How can a binder grip exposed hydrophobic side chains when charged ones lie all around them? That is the problem on this DUF503 domain-containing protein from Thermotogota, where a helix and neighbouring strands present leucines and isoleucines among glutamates.

Target: MNKPVCCKYEVTLRVDGLFSLKSKRSLVGRLKTVLGTRWKVCVCESHRQDDLKYIGLTIAYLASTRNQAEDILHRLGVALEEESNGIIESSELSTC

Starting nanobody: QVQLQESGGGLVQAGGSLRLSCTYSGQVSSIFGLGWFRQAPGKERETVATISRFLGTTQYADAVKGRFTISRDNAKDTVYLEMNSLKPEDTAVYYCASLRIAGRSDTFDNWGQGTQVTVSS

Predicted starting complex, target first:
């Protein structure tokens, strides 16, 4: 039987058109809210906090199987790009 | 952009073995998955095998299960297809391709030039 998987997804998202840290914080807040409520994942801003062109997030989630862990990862990637109108430049998944 | 280059194709007798290699470069840190595909003359391109970049989850076409093995070497940015018990119907151009983390799961985004595999009877 497959064992549950604890996942840590580190992602760097490039977003054009942010002209202030206030507007960036607003976007980060919206991303955290959407992911936390709709996707039931834990999200924090983990890097690039002072960079207007990038958003660095760490996302933690559980999956019941390795296949589901990768399905959730792919769907999170799509959601991140749709909600931010940005592009994922790097992704790293680890299991804990 | 991800660049992909296949190698290792050639002519082999039925029942023989061959290992294909695909090196990838560029924006490799956004790759979700890698795969091998093939196209025989007059036929549509078909999936042979796929492997996920992070957890190494594999999928195989029914026609190659038990004969072909996909694997990866993260240190060399290389994905392999080990082909055993080859049959004449395996004759095709084999393509390596990658899927981006936010890409469509039913189509791969970046493609190599292909390498010819010919299996004689």

Every structure and binding verdict here is a prediction from a modelled interface, not a measurement. Numbering is sequential along each chain, not by an antibody scheme. Edits change binder residues in the best design so far, the template; their contact partners are always target residues.

Q: Does T57D+I101L do anything to binding at all?

A: Yes, it is predicted to weaken it greatly. In the template, T57 in CDR2 hydrogen-bonds to the target's E70, and I101 in CDR3 rests against L73 and I88. The variant cannot be placed reliably. Aspartate may repel E70, but the leucine could also contribute.

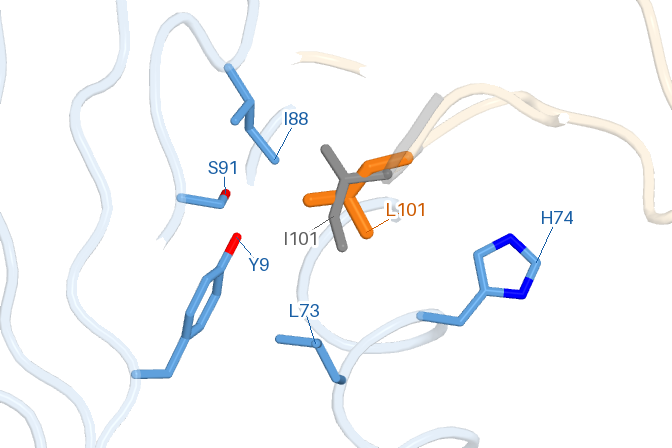
I101L near target L73, H74 and I88, with the old side chain gray, the new one orange and target residues blue. Each close-up shows one of several predicted models, with close polar atoms joined by dashes; the discussion ignores those that don't recur across predictions.

Q: Would one anticipate L55F+A102W binding less well than the template?

A: No, better binding is predicted, and both edits are kept. In CDR2, F55 retains leucine's packing against the target's R66, E70 and L93 and adds A69, while position 102 in CDR3 trades E81 for H74. The phenyl ring may fill the space between helix and strand better, though neither edit is tested alone.

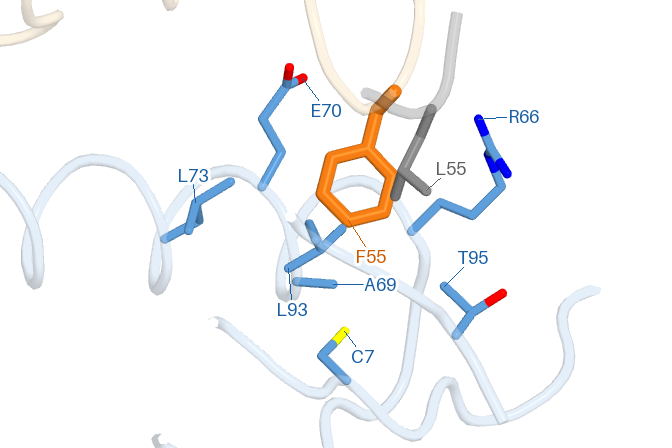
L55F beside target R66, A69, E70 and L93.

Q: Does S30G+F54V+R104M compromise binding?

A: Yes, severely in the prediction, which finds no dependable arrangement. S30 in CDR1 only grazes the target, but F54 covers its L73, E92 and L93, and R104 forms a salt bridge with E81. Losing the ring, the charge or both plausibly explains the drop.

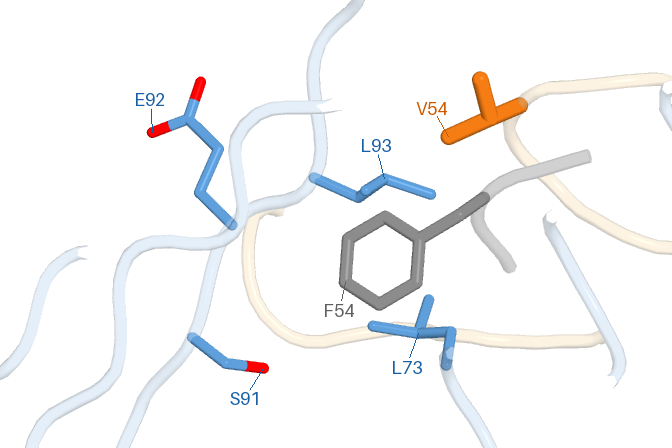
F54V beside target L73, S91, E92 and L93.

Q: How would F54Y+F55I+R104N change engagement with the target?

A: Modelled engagement weakens sharply, leaving no trustworthy complex. The edits add a hydroxyl near the target's L73 and L93, remove the ring beside A69 and take away the charge paired with E81. Any of these could be responsible.

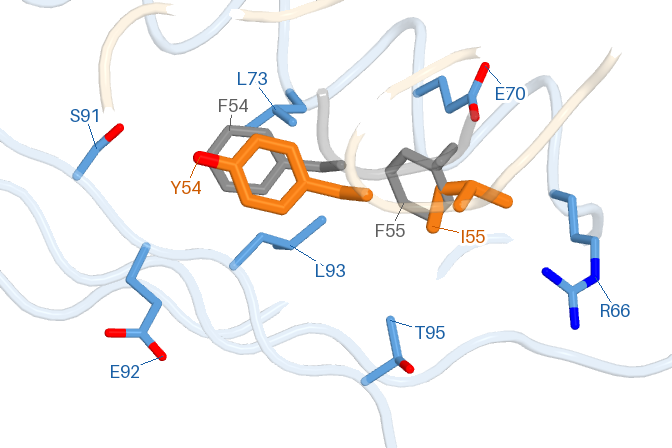
F54Y and F55I among target R66, E70, L73 and L93.

Q: Would S29E+F55T+R100M make a stronger or a weaker candidate?

A: Much weaker, the prediction suggests, with no settled binding geometry. S29 in CDR1 pairs backbone to backbone with the target's S91, so glutamate would approach an acidic strand. Threonine offers less packing surface than F55, and methionine cannot replace R100's salt bridge to E81.

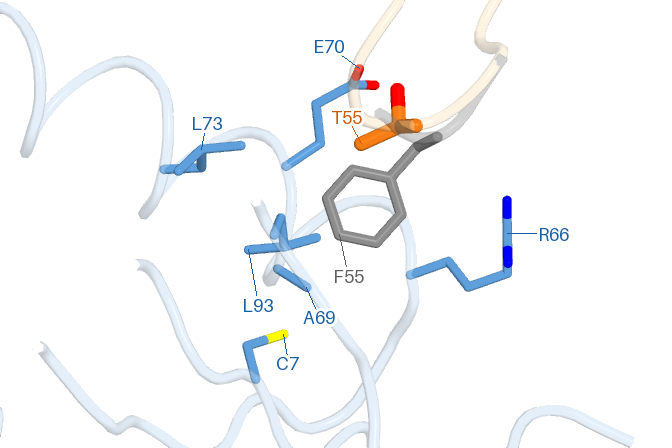
F55T near target R66, E70 and L93, with the variant laid onto the earlier design's pose.

Q: Up, down, or flat: binding after S29L+I101V?

A: About flat, as computed, so the template stands. L29 keeps serine's contact with the target's S90 and its backbone bond to S91, which needs no side-chain hydroxyl. V101 touches V78 and E81, just as isoleucine does in this template.

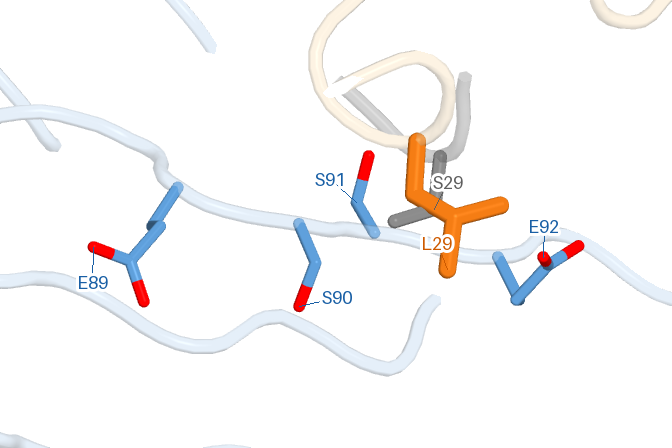
S29L along target E89, S90, S91 and E92.

Q: Does S29L+W102A+G103L have any effect on binding?

A: Yes, predicted binding strengthens, and all three edits enter the template. L29 preserves the strand pairing. A102 lies against the target's G77, V78 and E81 where tryptophan touched H74, and L103 gains a backbone hydrogen bond to H74. A small residue at 102 may let CDR3 settle against the helix, though the credit cannot be divided.

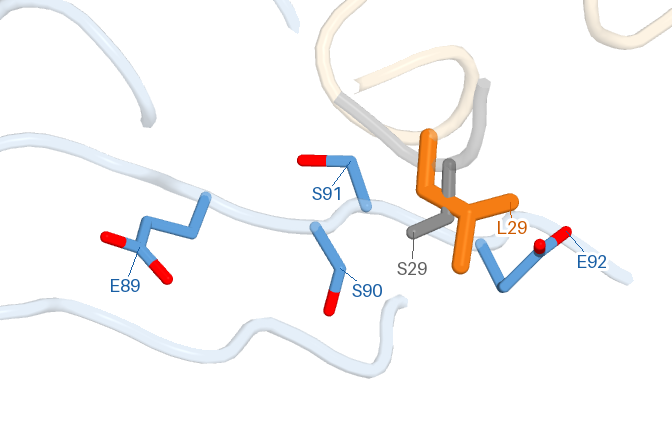
S29L beside the target strand from E89 to E92.

Q: Would one expect S30P+T57L+I101V to bind less well than the template?

A: Yes, it is predicted to bind far less well. P30 lies along the target's I88 to S91, but neighbouring L29 loses its backbone bond to S91. L57 replaces hydrogen bonds to N67 and E70 with packing, and V101 exchanges L73 for S91. The new packing seems a poor substitute for the lost hydrogen bonds.

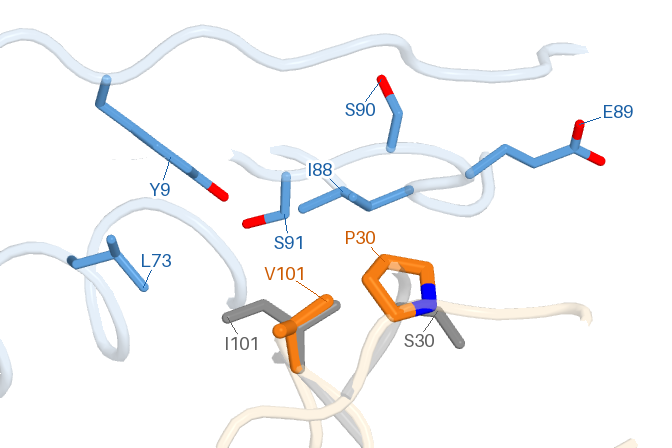
S30P and I101V near target L73, I88, S90 and S91.

Q: Does F32H+F54Y+A102D compromise binding relative to the template?

A: Yes, the predicted loss is large, and no reliable placement emerges. F32 in CDR1 and F54 both touch the target's L73, which probably favors less polar rings. Aspartate at 102 would also put a negative charge beside the target's E81.

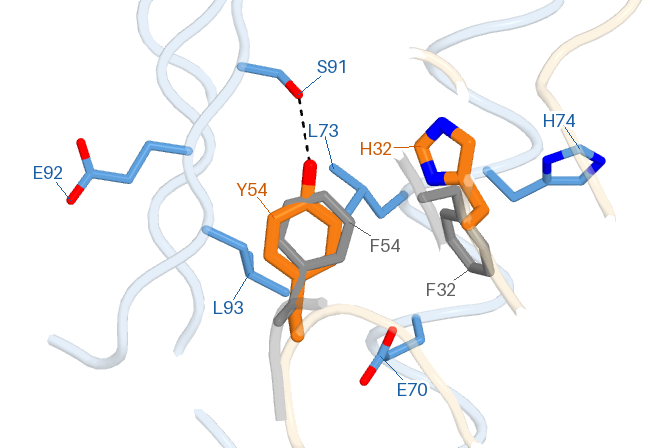
F32H and F54Y around target E70, L73, H74 and L93.

Q: How would A102L+R104N alter the binder's engagement?

A: It weakens in the model. Alanine fits against the target's G77, V78 and E81, whereas leucine only brushes H74 and V78, suggesting that it is too bulky for that spot. N104 loses the faint contacts that arginine makes.

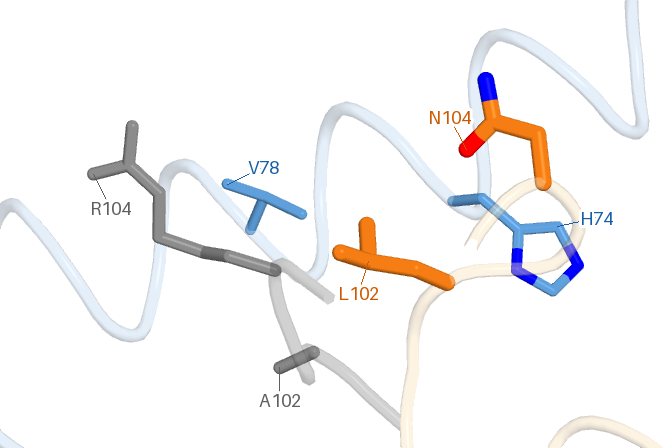
A102L and R104N near target H74 and V78, with the old binder laid onto the new pose.

Q: Is F32H+S52N+R53S a stronger or a weaker candidate?

A: Far weaker by prediction, with no convincing docked structure. In the template, F32 lies on the target helix, S52 hydrogen-bonds to E70, and R53 bonds to the S91 backbone and pairs with E92. The edits may loosen the hold on helix and strand together.

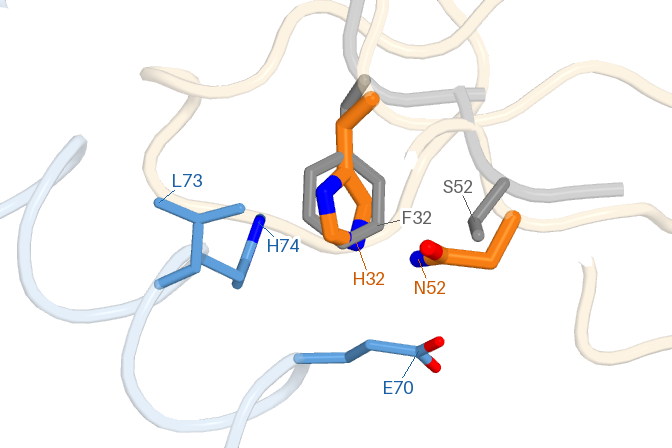
F32H and S52N beside target E70, L73 and H74.

Q: Up, down, or flat: binding after L29S+F55L?

A: Down, as modelled. Both edits restore starting residues. S29 makes the same contacts as leucine, but L55 does not reach the target's T95 as the ring does, and the binder's T57 loses its bond to N67. This points toward phenylalanine at 55 without isolating it.

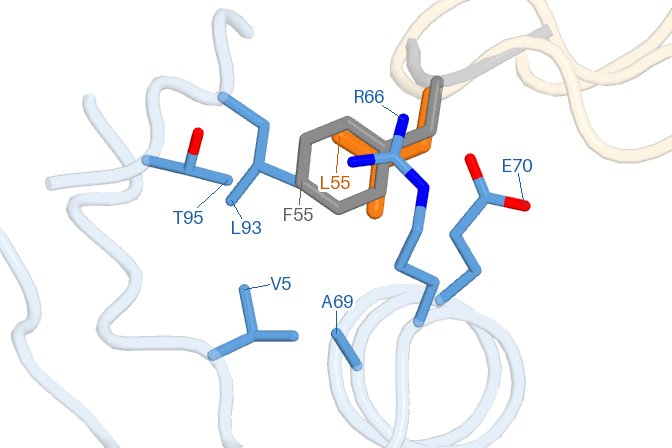
F55L among target R66, E70, L93 and T95.

Q: Does L29M+S30G+I101P do anything to binding?

A: Yes, it lowers predicted binding. M29 adds contact with the target's E92 and G30 gains a backbone bond to E89, but P101 leaves L73 and I88 for G77 and V78. The binder's F32 and F54 also lose E70, so proline may be shifting the wider fit.

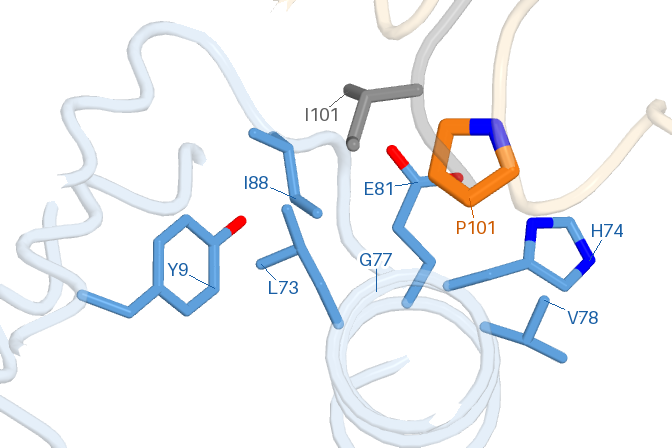
I101P near target L73, G77, V78 and I88.

Q: Is G33S+I101V expected to bind less well than the template?

A: No, it is predicted to bind better, and it becomes the template. Position 33 in CDR1 has no steady target contact before or after, and V101 keeps the target's I88 while giving up L73. The contacts do not explain the gain.

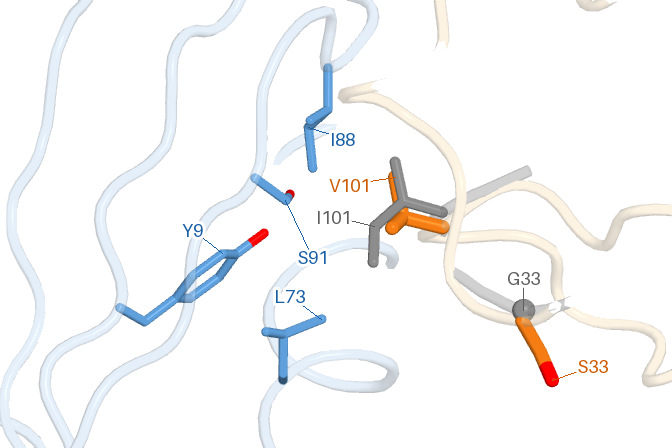
G33S and I101V with target Y9, L73, I88 and S91.

Q: Does F32Y+F55Y compromise binding?

A: Yes, computed binding falls steeply, and the binder's position becomes uncertain. F32 sits against the target's E70, L73 and H74, and F55 against R66, E70, L93 and T95. Only hydroxyls are added, so at least one site apparently lacks the room or polarity for one.

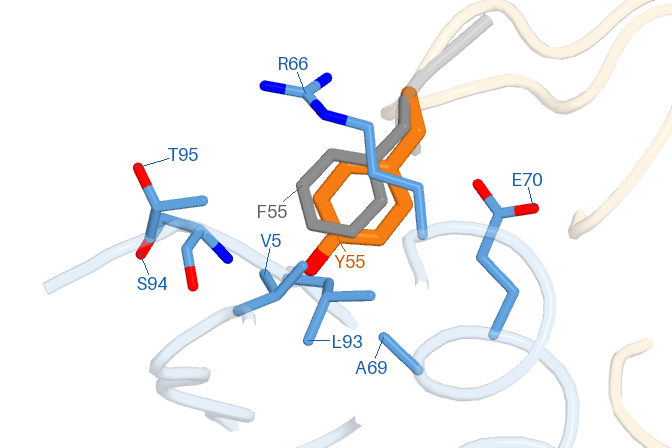
F55Y near target R66, L93 and T95, with the variant laid onto the earlier design's pose.

Q: How would L29D+F32Y+F55Y change engagement?

A: Predicted engagement is much weaker. D29 keeps the strand pairing and Y32 adds a hydrogen bond to the target's E70 backbone, but Y55 misses T95 and the binder's T57 loses E70. Burying hydroxyls, or placing aspartate by an acidic strand, may cost more than the new bond returns.

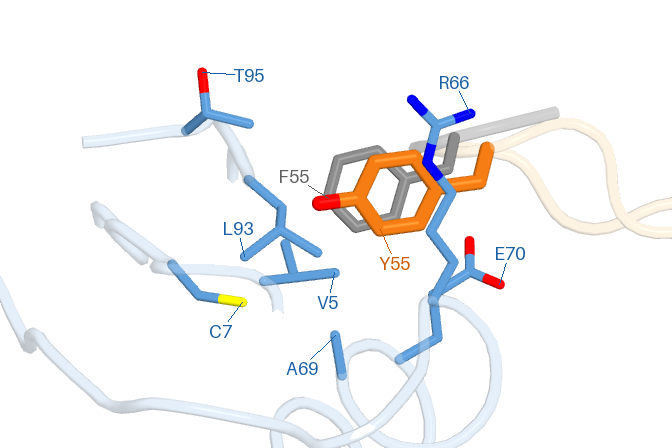
F55Y among target R66, E70, L93 and T95.

The best design carries S29L+G33S+L55F+I101V+G103L. It has a confidently modelled interface and is predicted to bind far better than the starting nanobody.

Final sequence: QVQLQESGGGLVQAGGSLRLSCTYSGQVLSIFSLGWFRQAPGKERETVATISRFFGTTQYADAVKGRFTISRDNAKDTVYLEMNSLKPEDTAVYYCASLRVALRSDTFDNWGQGTQVTVSS

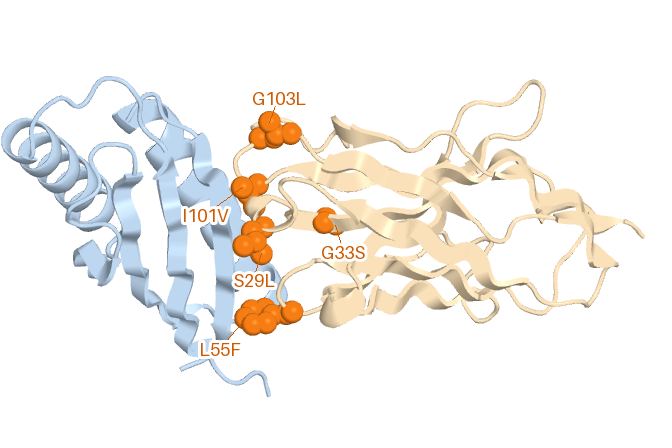
The final complex, with the target pale blue, the binder pale orange and side chains that differ from the start as orange spheres.

The predictions favor a hydrophobic centre of phenylalanines at binder positions 32, 54 and 55, covering the target's L73 and L93. Around it, polar binder residues meet the target's glutamates: S52 and T57 hydrogen-bond to E70, while R53, R100 and R104 pair with E92, E81 and E82 respectively. Backbone bonds run from binder position 29 to the target's S91 and from 103 to H74. In CDR3, the favored designs have valine or isoleucine at 101 and a small alanine at 102, facing the helix.

Because the edits come in combinations, the cautions are inferences. The predictions argue against smaller or more polar replacements for the central rings, acidic residues near the target's glutamates, loss of the arginines or hydroxyls that meet them, and proline at binder positions 30 or 101.